The binder covers a mostly helical surface of a DUF4168 domain-containing protein, where leucine, isoleucine and aromatic side chains lie among glutamines and a few charged residues. The structures and the effects on binding described here all come from computational prediction, not from measurement.

Target sequence: MFKLFLSTIVLSSSVLATNAIAQAQQNQQPAPAGMQQHMPQNTPSDDKVEKFAVSLVKVEQVKQGLQAELSERPANEVNDELLQQVNAKFQQEATEIISAEGLSVNEYSGMINLMQQDQQFLAMVQQKVEEVQSQ

Starting design, an 88-residue minibinder: SNIFFFSKKVLKKLLKVYKKNKDKFEEFEKKFEKGEDVSEEYSELFSLLSSSLDDEEDLNNFIFQISSEQDLYDFVKFLKRVLKKLKQ

Structure prediction before any mutation:
């Protein structure tokens, strides 16, 4: 029962990403009839959950690497042009990781949203992340 | 990490949201430091920040960089530093 580190990666972030994605999706829809007591998205298959967990770990690693590179730069070199270049590199690498796992960006963002709404899904993702990080 | 790589355009929008909702961001920060459950605060603040971004690319970039409560906490500290510099 000493699996403390993986809960920190995914436990907290899923709530806010879910709200942001749900708001964007609902803003493009007519008002629902109130018959949907659960989210309209289907629960992802176990295969998609594993692909999402792998993507999540890899995207976080890329982010941390880029943050470390920026930290090593002299302060006078960290200007808006560099930040735009790093941002573009991050977005390209994240999209490539997500696509390489067979997910679209929308599917990835949607699963971040689902983690906020579904405690069982969150637990599934945490388990997969633990498996990915212990290999 | 307290380093983020948003463009100046995006950062200005996020700073406006922070300044308009400073009390809510500070409440989130205090509760997070105490180890309290901040899921409700995090949900509201993420929604406020993300709603300020009208470009799909900017929104995805925000989601990819701010994907956890820890990320938002680090981001709040970063925004505070940015604001301190801008007042000079």
């Amino acid at each position: 029962m000493f699996k403390l580190f993986l809960s920190t990666i995914v436990l907290s972030s899923s709530v806010l990403a879910t709200n942001a994605i749900a708001q964007a999706q609902q803003n493009q829809q007519p008002a629902p009839a109130g018959m949907q007591q659960h989210m309209p998205q289907n629960t992802p298959s176990d295969d998609k959950v594993e692909k999402f967990a792998v993507s999540l770990v890899k995207v976080e690693q890329v982010k941390q690497g880029l943050q470390a590179e920026l930290s090593e730069r002299p302060a006078n070199e960290v200007n808006d042009e560099l930040l735009q270049q790093v941002n573009a590199k991050f977005q390209q690498e994240a999209t490539e990781i997500i696509s390489a796992e067979g997910l679209s960006v929308n599917e990835y963002s949607g699963m971040i949203n689902l983690m906020q709404q579904d405690q069982q899904f969150l637990a599934m993702v945490q388990q997969k992340v633990e498996e990915v990080q212990s290999q | 990490s307290n380093i983020f790589f948003f463009s100046k355009k995006v950062l200005k929008k996020l700073l406006k949201v922070y300044k308009k909702n400073k009390d809510k961001f500070e409440e989130f920060e205090k509760k997070f430091e105490k180890g309290e459950d901040v899921s409700e605060e995090y949900s509201e603040l993420f929604s406020l920040l993300s709603s300020s971004l009208d470009d799909e690319e900017d929104l995805n970039n925000f989601i990819f960089q701010i994907s956890s409560e820890q990320d938002l906490y680090d981001f709040v500290k970063f925004l505070k530093r940015v604001l301190k510099k801008l007042k000079q």

Each variant makes one edit to the binder and is compared with the parent, the best design up to that point.

## Variant 1

S to N at position 68 leaves predicted binding about the same. This loop serine only grazes target I9 and S12, and the asparagine grazes I9 in a shifted pose. Neither side chain seems engaged enough to matter, and the edit is dropped.

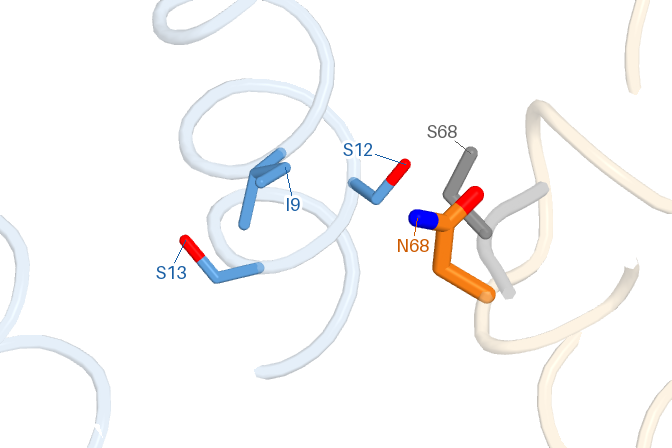
S to N at position 68, with the old side chain gray, the new one orange and target I9, S12 and S13 blue. In every panel, a dashed line is a polar contact in that particular model; only those that persist from model to model count as bonds in the text.

## Variant 2

I to L at position 3 is expected to hurt and is not kept. Both loop residues lie against target L70 and S71 and make a backbone hydrogen bond to target Q67. The binder shifts, and its K8 gains a salt bridge to target D80, so the contacts do not explain the loss.

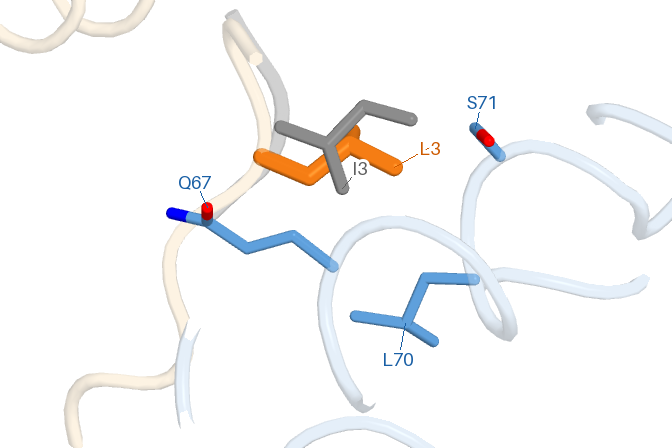
I to L at position 3, beside target Q67, L70 and S71.

## Variant 3

With F to T at position 5, predicted binding is much weaker. The parent's phenylalanine reaches from a loop to target K63, L66, Q67, L70, V86, N87 and F90, while the variant cannot be placed reliably on the target. Threonine probably lacks the broad nonpolar surface needed to cover this patch. Binder F5 stays.

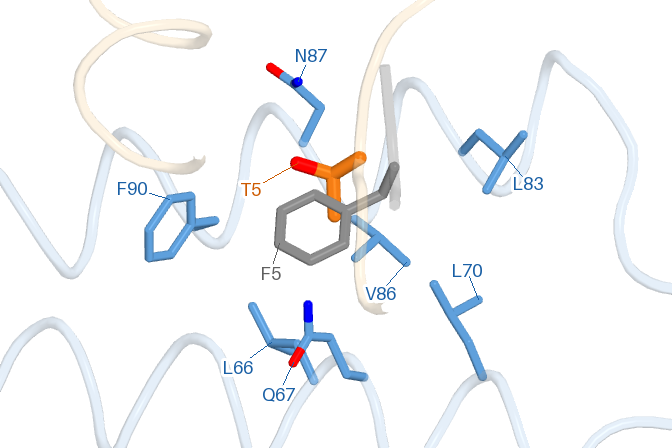
F to T at position 5, overlaid on the parent's pose among target L66, L70, V86 and F90.

## Variant 4

L to S at position 72 sharply decreases predicted affinity and is discarded. The leucine, in the binder's fourth helix, has no persistent contact with the target, yet the variant has no convincing binding mode. Interface contacts cannot account for this, though the leucine may support the binder's own fold.

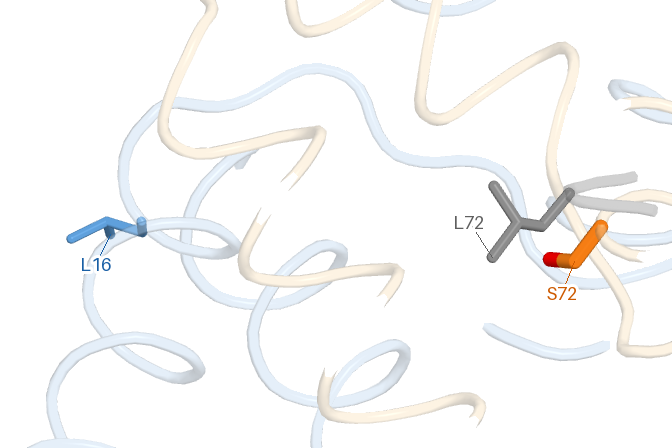
L to S at position 72, shown with target L16.

## Variant 5

S to D at position 1 is expected to help, and this variant becomes the parent. The terminal serine rests on target Q67, whereas the aspartate only brushes target S71. As the pose shifts, binder N2 takes over the Q67 contact, binder I3 trades target S71 for V78, and binder F5 loses its backbone hydrogen bond to target N87. The benefit may come from reseating the loop, since the new charge finds no salt bridge.

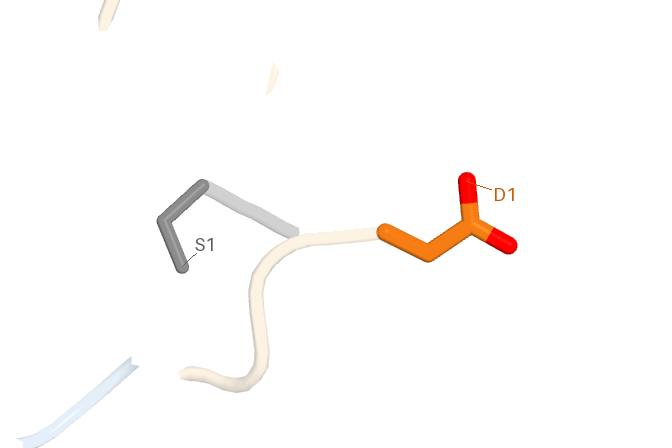
S to D at position 1, with the old binder overlaid on the new pose and no target residue near enough to draw.

## Variant 6

D to G at position 71 makes little difference to predicted affinity. The aspartate, in the fourth helix, forms a salt bridge with target K63 but also sits near the negative target E60. Glycine holds no lasting contact, so losing an attraction and a repulsion together may even out. The parent is unchanged.

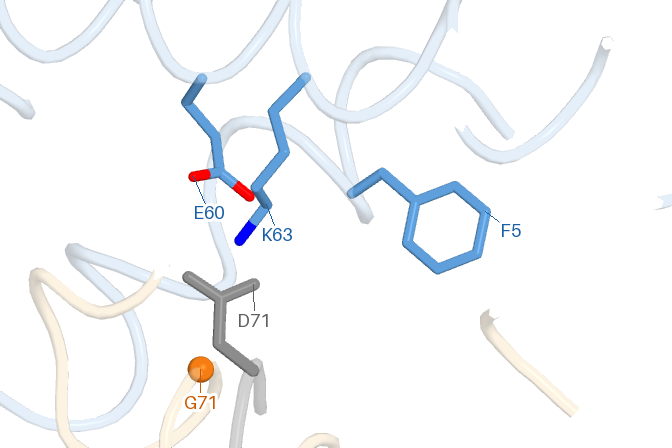
D to G at position 71, near target E60 and K63.

## Variant 7

Predicted binding is weaker with F to L at position 64. From the third helix, the phenylalanine presses against target F90, Q91, A94, I98 and Y108. Leucine, in a shifted pose, no longer reaches Q91 or I98, which suggests that it underfills this largely hydrophobic pocket. The edit is dropped.

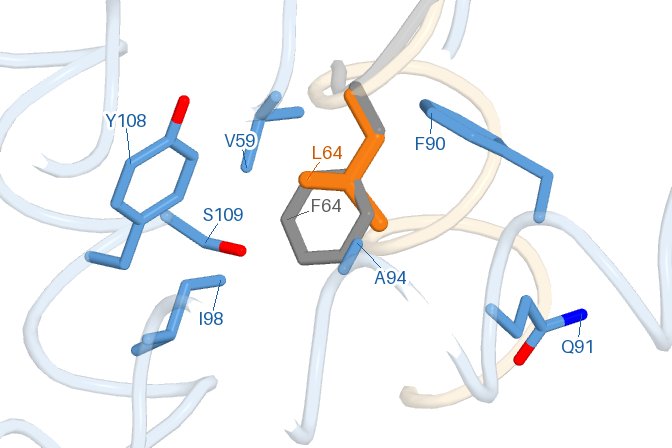
F to L at position 64, among target F90, Q91, A94, I98 and Y108.

## Variant 8

F to D at position 64 is expected to hurt badly and is rejected. The ring's packing between target F90 and Y108 gives way to a complex with no dependable pose. Aspartate is short, and burying its charge among nonpolar side chains is probably costly.

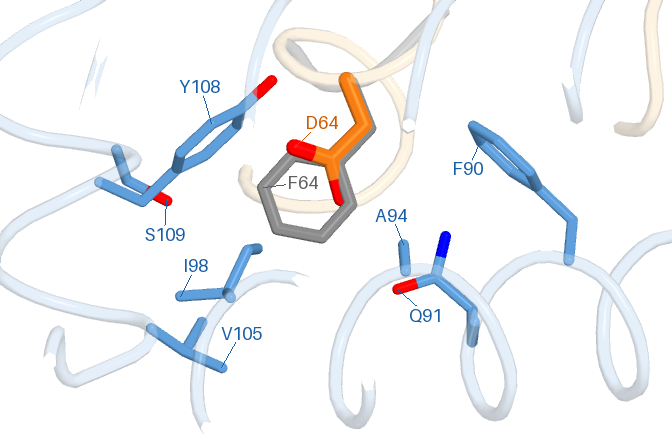
F to D at position 64, overlaid on the parent's pose with target F90, A94, I98 and Y108.

## Variant 9

After I to N at position 3, predicted affinity decreases steeply. The isoleucine touches target L70 and V78, but the asparagine makes only a backbone hydrogen bond to target Q67. The pose shifts, and contacts gained elsewhere do not compensate. A polar amide seems a poor partner for these two hydrophobic residues, and binder I3 is retained.

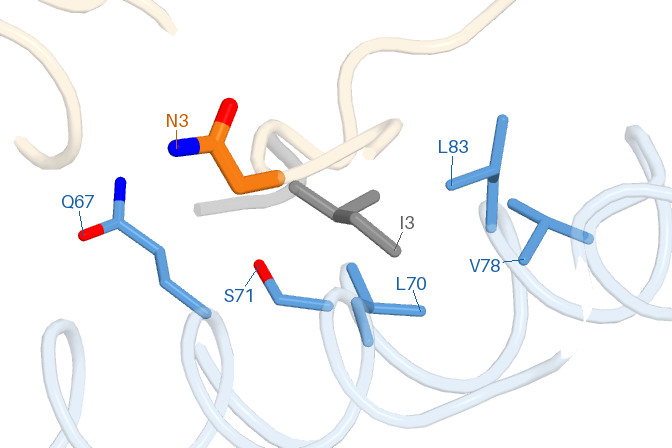
I to N at position 3, beside target Q67, L70 and V78.

## Variant 10

E to H at position 69 is expected to be roughly neutral and is not carried forward. The glutamate, in the fourth helix, leans on target S12, while the histidine just reaches target Q116 as the binder moves. The S12 contact appears dispensable.

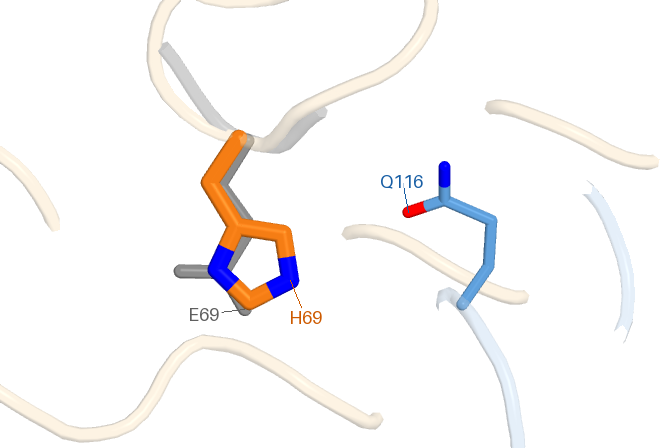
E to H at position 69 near target Q116, with the old binder overlaid on the new pose.

## Variant 11

With E to D at position 56, predicted binding is stronger, making this the new parent. The glutamate, in the third helix, skims target N106, and the shorter aspartate has no regular target partner. In the shifted pose, binder F5 regains its backbone hydrogen bond to target N87, while hydrogen bonds from binder K8 to target D80 and binder N61 to target Q91 disappear. These mixed changes offer no clear explanation.

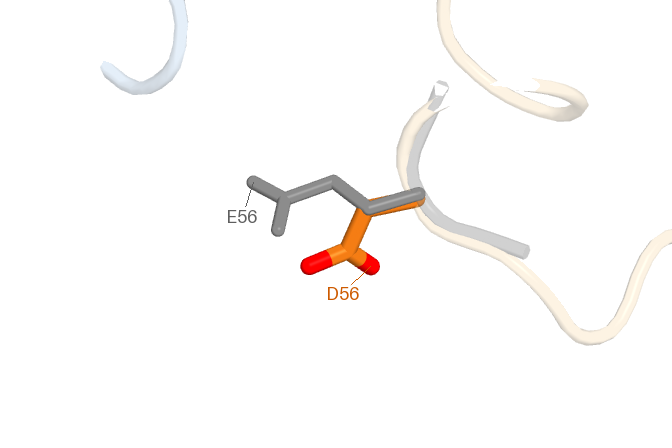
E to D at position 56, with the old binder overlaid on the new pose and no target residue within drawing range.

## Variant 12

S to T at position 67 increases predicted affinity, and the edit joins the parent. Both loop residues sit against target I112, but threonine adds a backbone hydrogen bond to target Q116. Binder I63 gains contact with target S109, and binder F5 reaches target L83 while losing its hydrogen bond to target N87. The branched side chain may steady the loop in a shape that favors the Q116 bond.

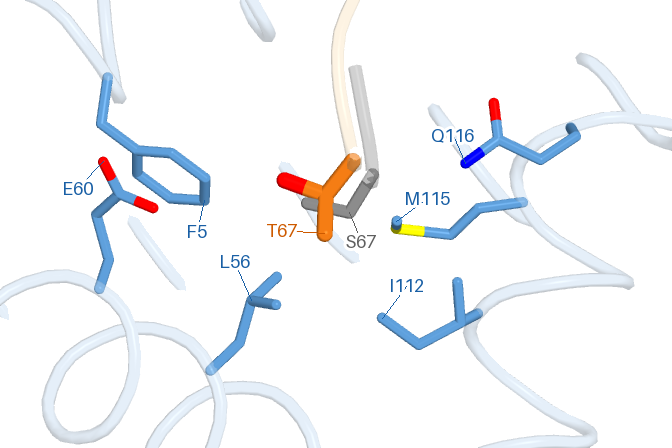
S to T at position 67, with target I112, M115 and Q116.

## Variant 13

Q to H at position 65 weakens predicted binding and is set aside. Like the glutamine in this third-helix position, histidine touches target F90 and makes a backbone hydrogen bond to target K63, but it loses the packing against K63. Elsewhere, binder F5 parts from target L83, and binder Y42 loses both its hydrogen bond and its packing with target Q116. That last change may contribute to the decline.

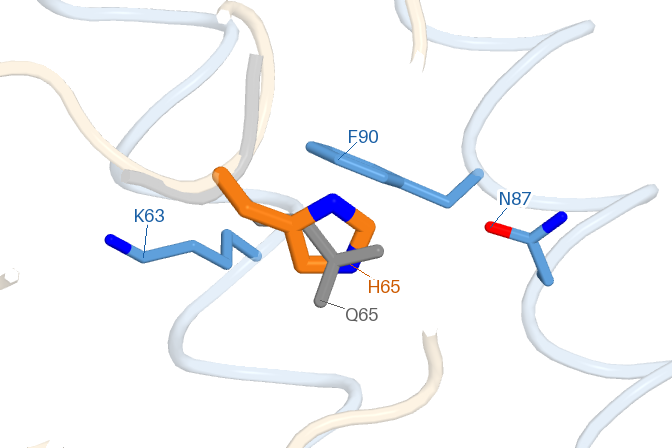
Q to H at position 65, beside target K63, N87 and F90.

## Variant 14

Predicted affinity holds about level with Q to I at position 65, so the parent stands. Isoleucine keeps the backbone hydrogen bond to target K63 and the contact with target F90 in a shifted pose. As with histidine, the K63 packing and the contact between binder F5 and target L83 are lost, so those losses alone are unlikely to explain histidine's result.

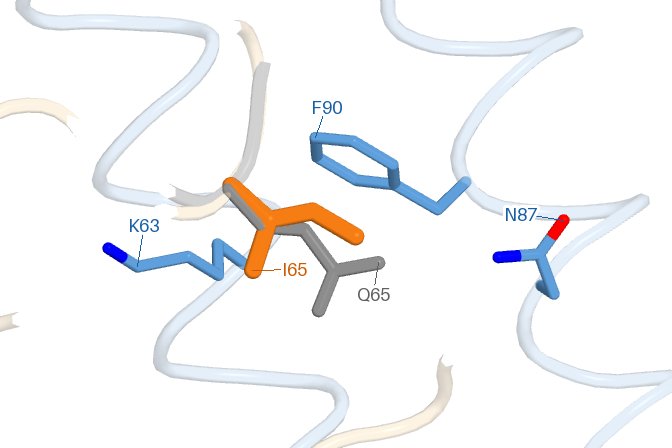
Q to I at position 65, beside target K63, N87 and F90.

## Variant 15

F to L at position 5 makes predicted binding far weaker and is discarded. The parent's ring nestles among target residues including L66, L70, L83, V86 and F90, but with leucine the binder's placement becomes uncertain. Since threonine also fares poorly, the site seems to need the ring's size and flat shape, beyond hydrophobicity alone.

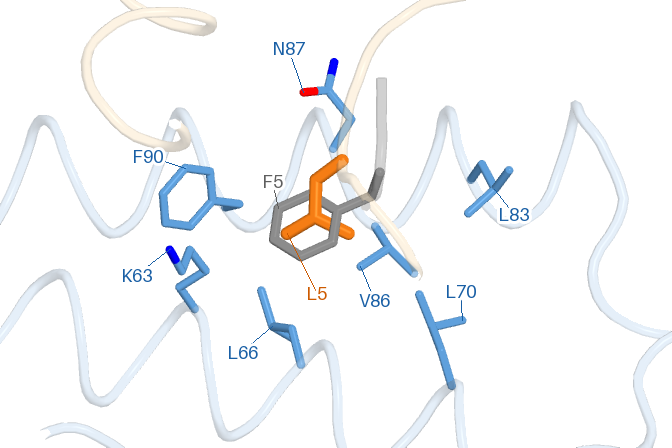
F to L at position 5, overlaid on the parent's pose among target L66, L70, L83, V86 and F90.

## Variant 16

N to L at position 61 is expected to hurt greatly and is not kept. The asparagine, in the third helix, hydrogen bonds to target N87. Leucine contacts target N87, F90 and Q91 but cannot make that bond. Binder F5 also loses contact with target L83 and N87, and binder K8 swaps its salt bridge to target D80 for a backbone hydrogen bond. Added nonpolar contact apparently cannot replace the polar pairing.

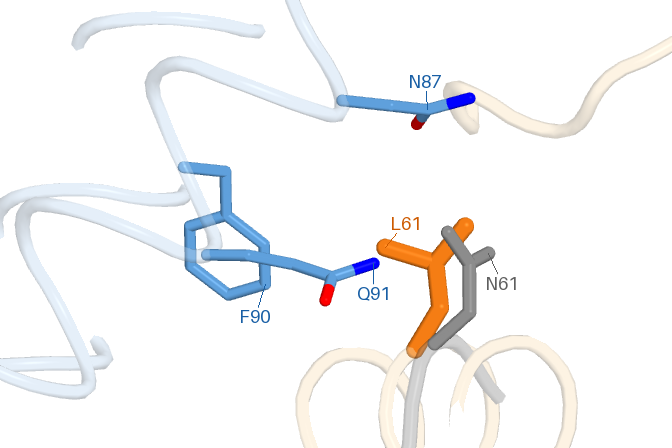
N to L at position 61, facing target N87, F90 and Q91.

## The final design

The best design overall is variant 12, which carries S to D at position 1, E to D at position 56 and S to T at position 67. Its predicted binding is far stronger than the starting design's, and its interface is modelled with confidence.

Final sequence: DNIFFFSKKVLKKLLKVYKKNKDKFEEFEKKFEKGEDVSEEYSELFSLLSSSLDDDEDLNNFIFQITSEQDLYDFVKFLKRVLKKLKQ

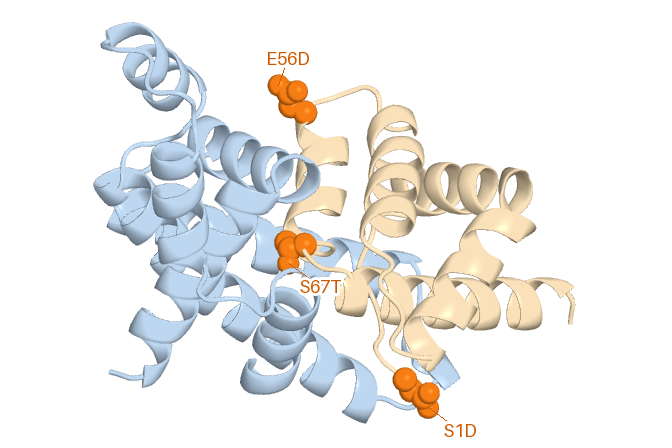
The final complex, with the target pale blue, the binder pale orange and side chains that differ from the start as orange spheres.

## What this target wants from a binder

The predictions favor two phenylalanine anchors: binder F5 against target L66, L70, V86 and F90, and binder F64 against target F90, A94, I98 and Y108. Around them, they prefer isoleucine at binder position 3 for target L70 and V78, a hydrogen-bonding asparagine at 61 for target N87, and threonine at 67 beside target I112 and Q116. Aspartates at binder positions 1 and 56 are also favored, perhaps indirectly.

The edits tried at binder positions 68, 69 and 71 are tolerated, as is isoleucine at 65. The predictions argue against smaller or polar side chains at either anchor, leucine or asparagine at 3, leucine at 61 and histidine at 65. They also disfavor serine in place of binder L72, even though that leucine makes no steady contact with the target.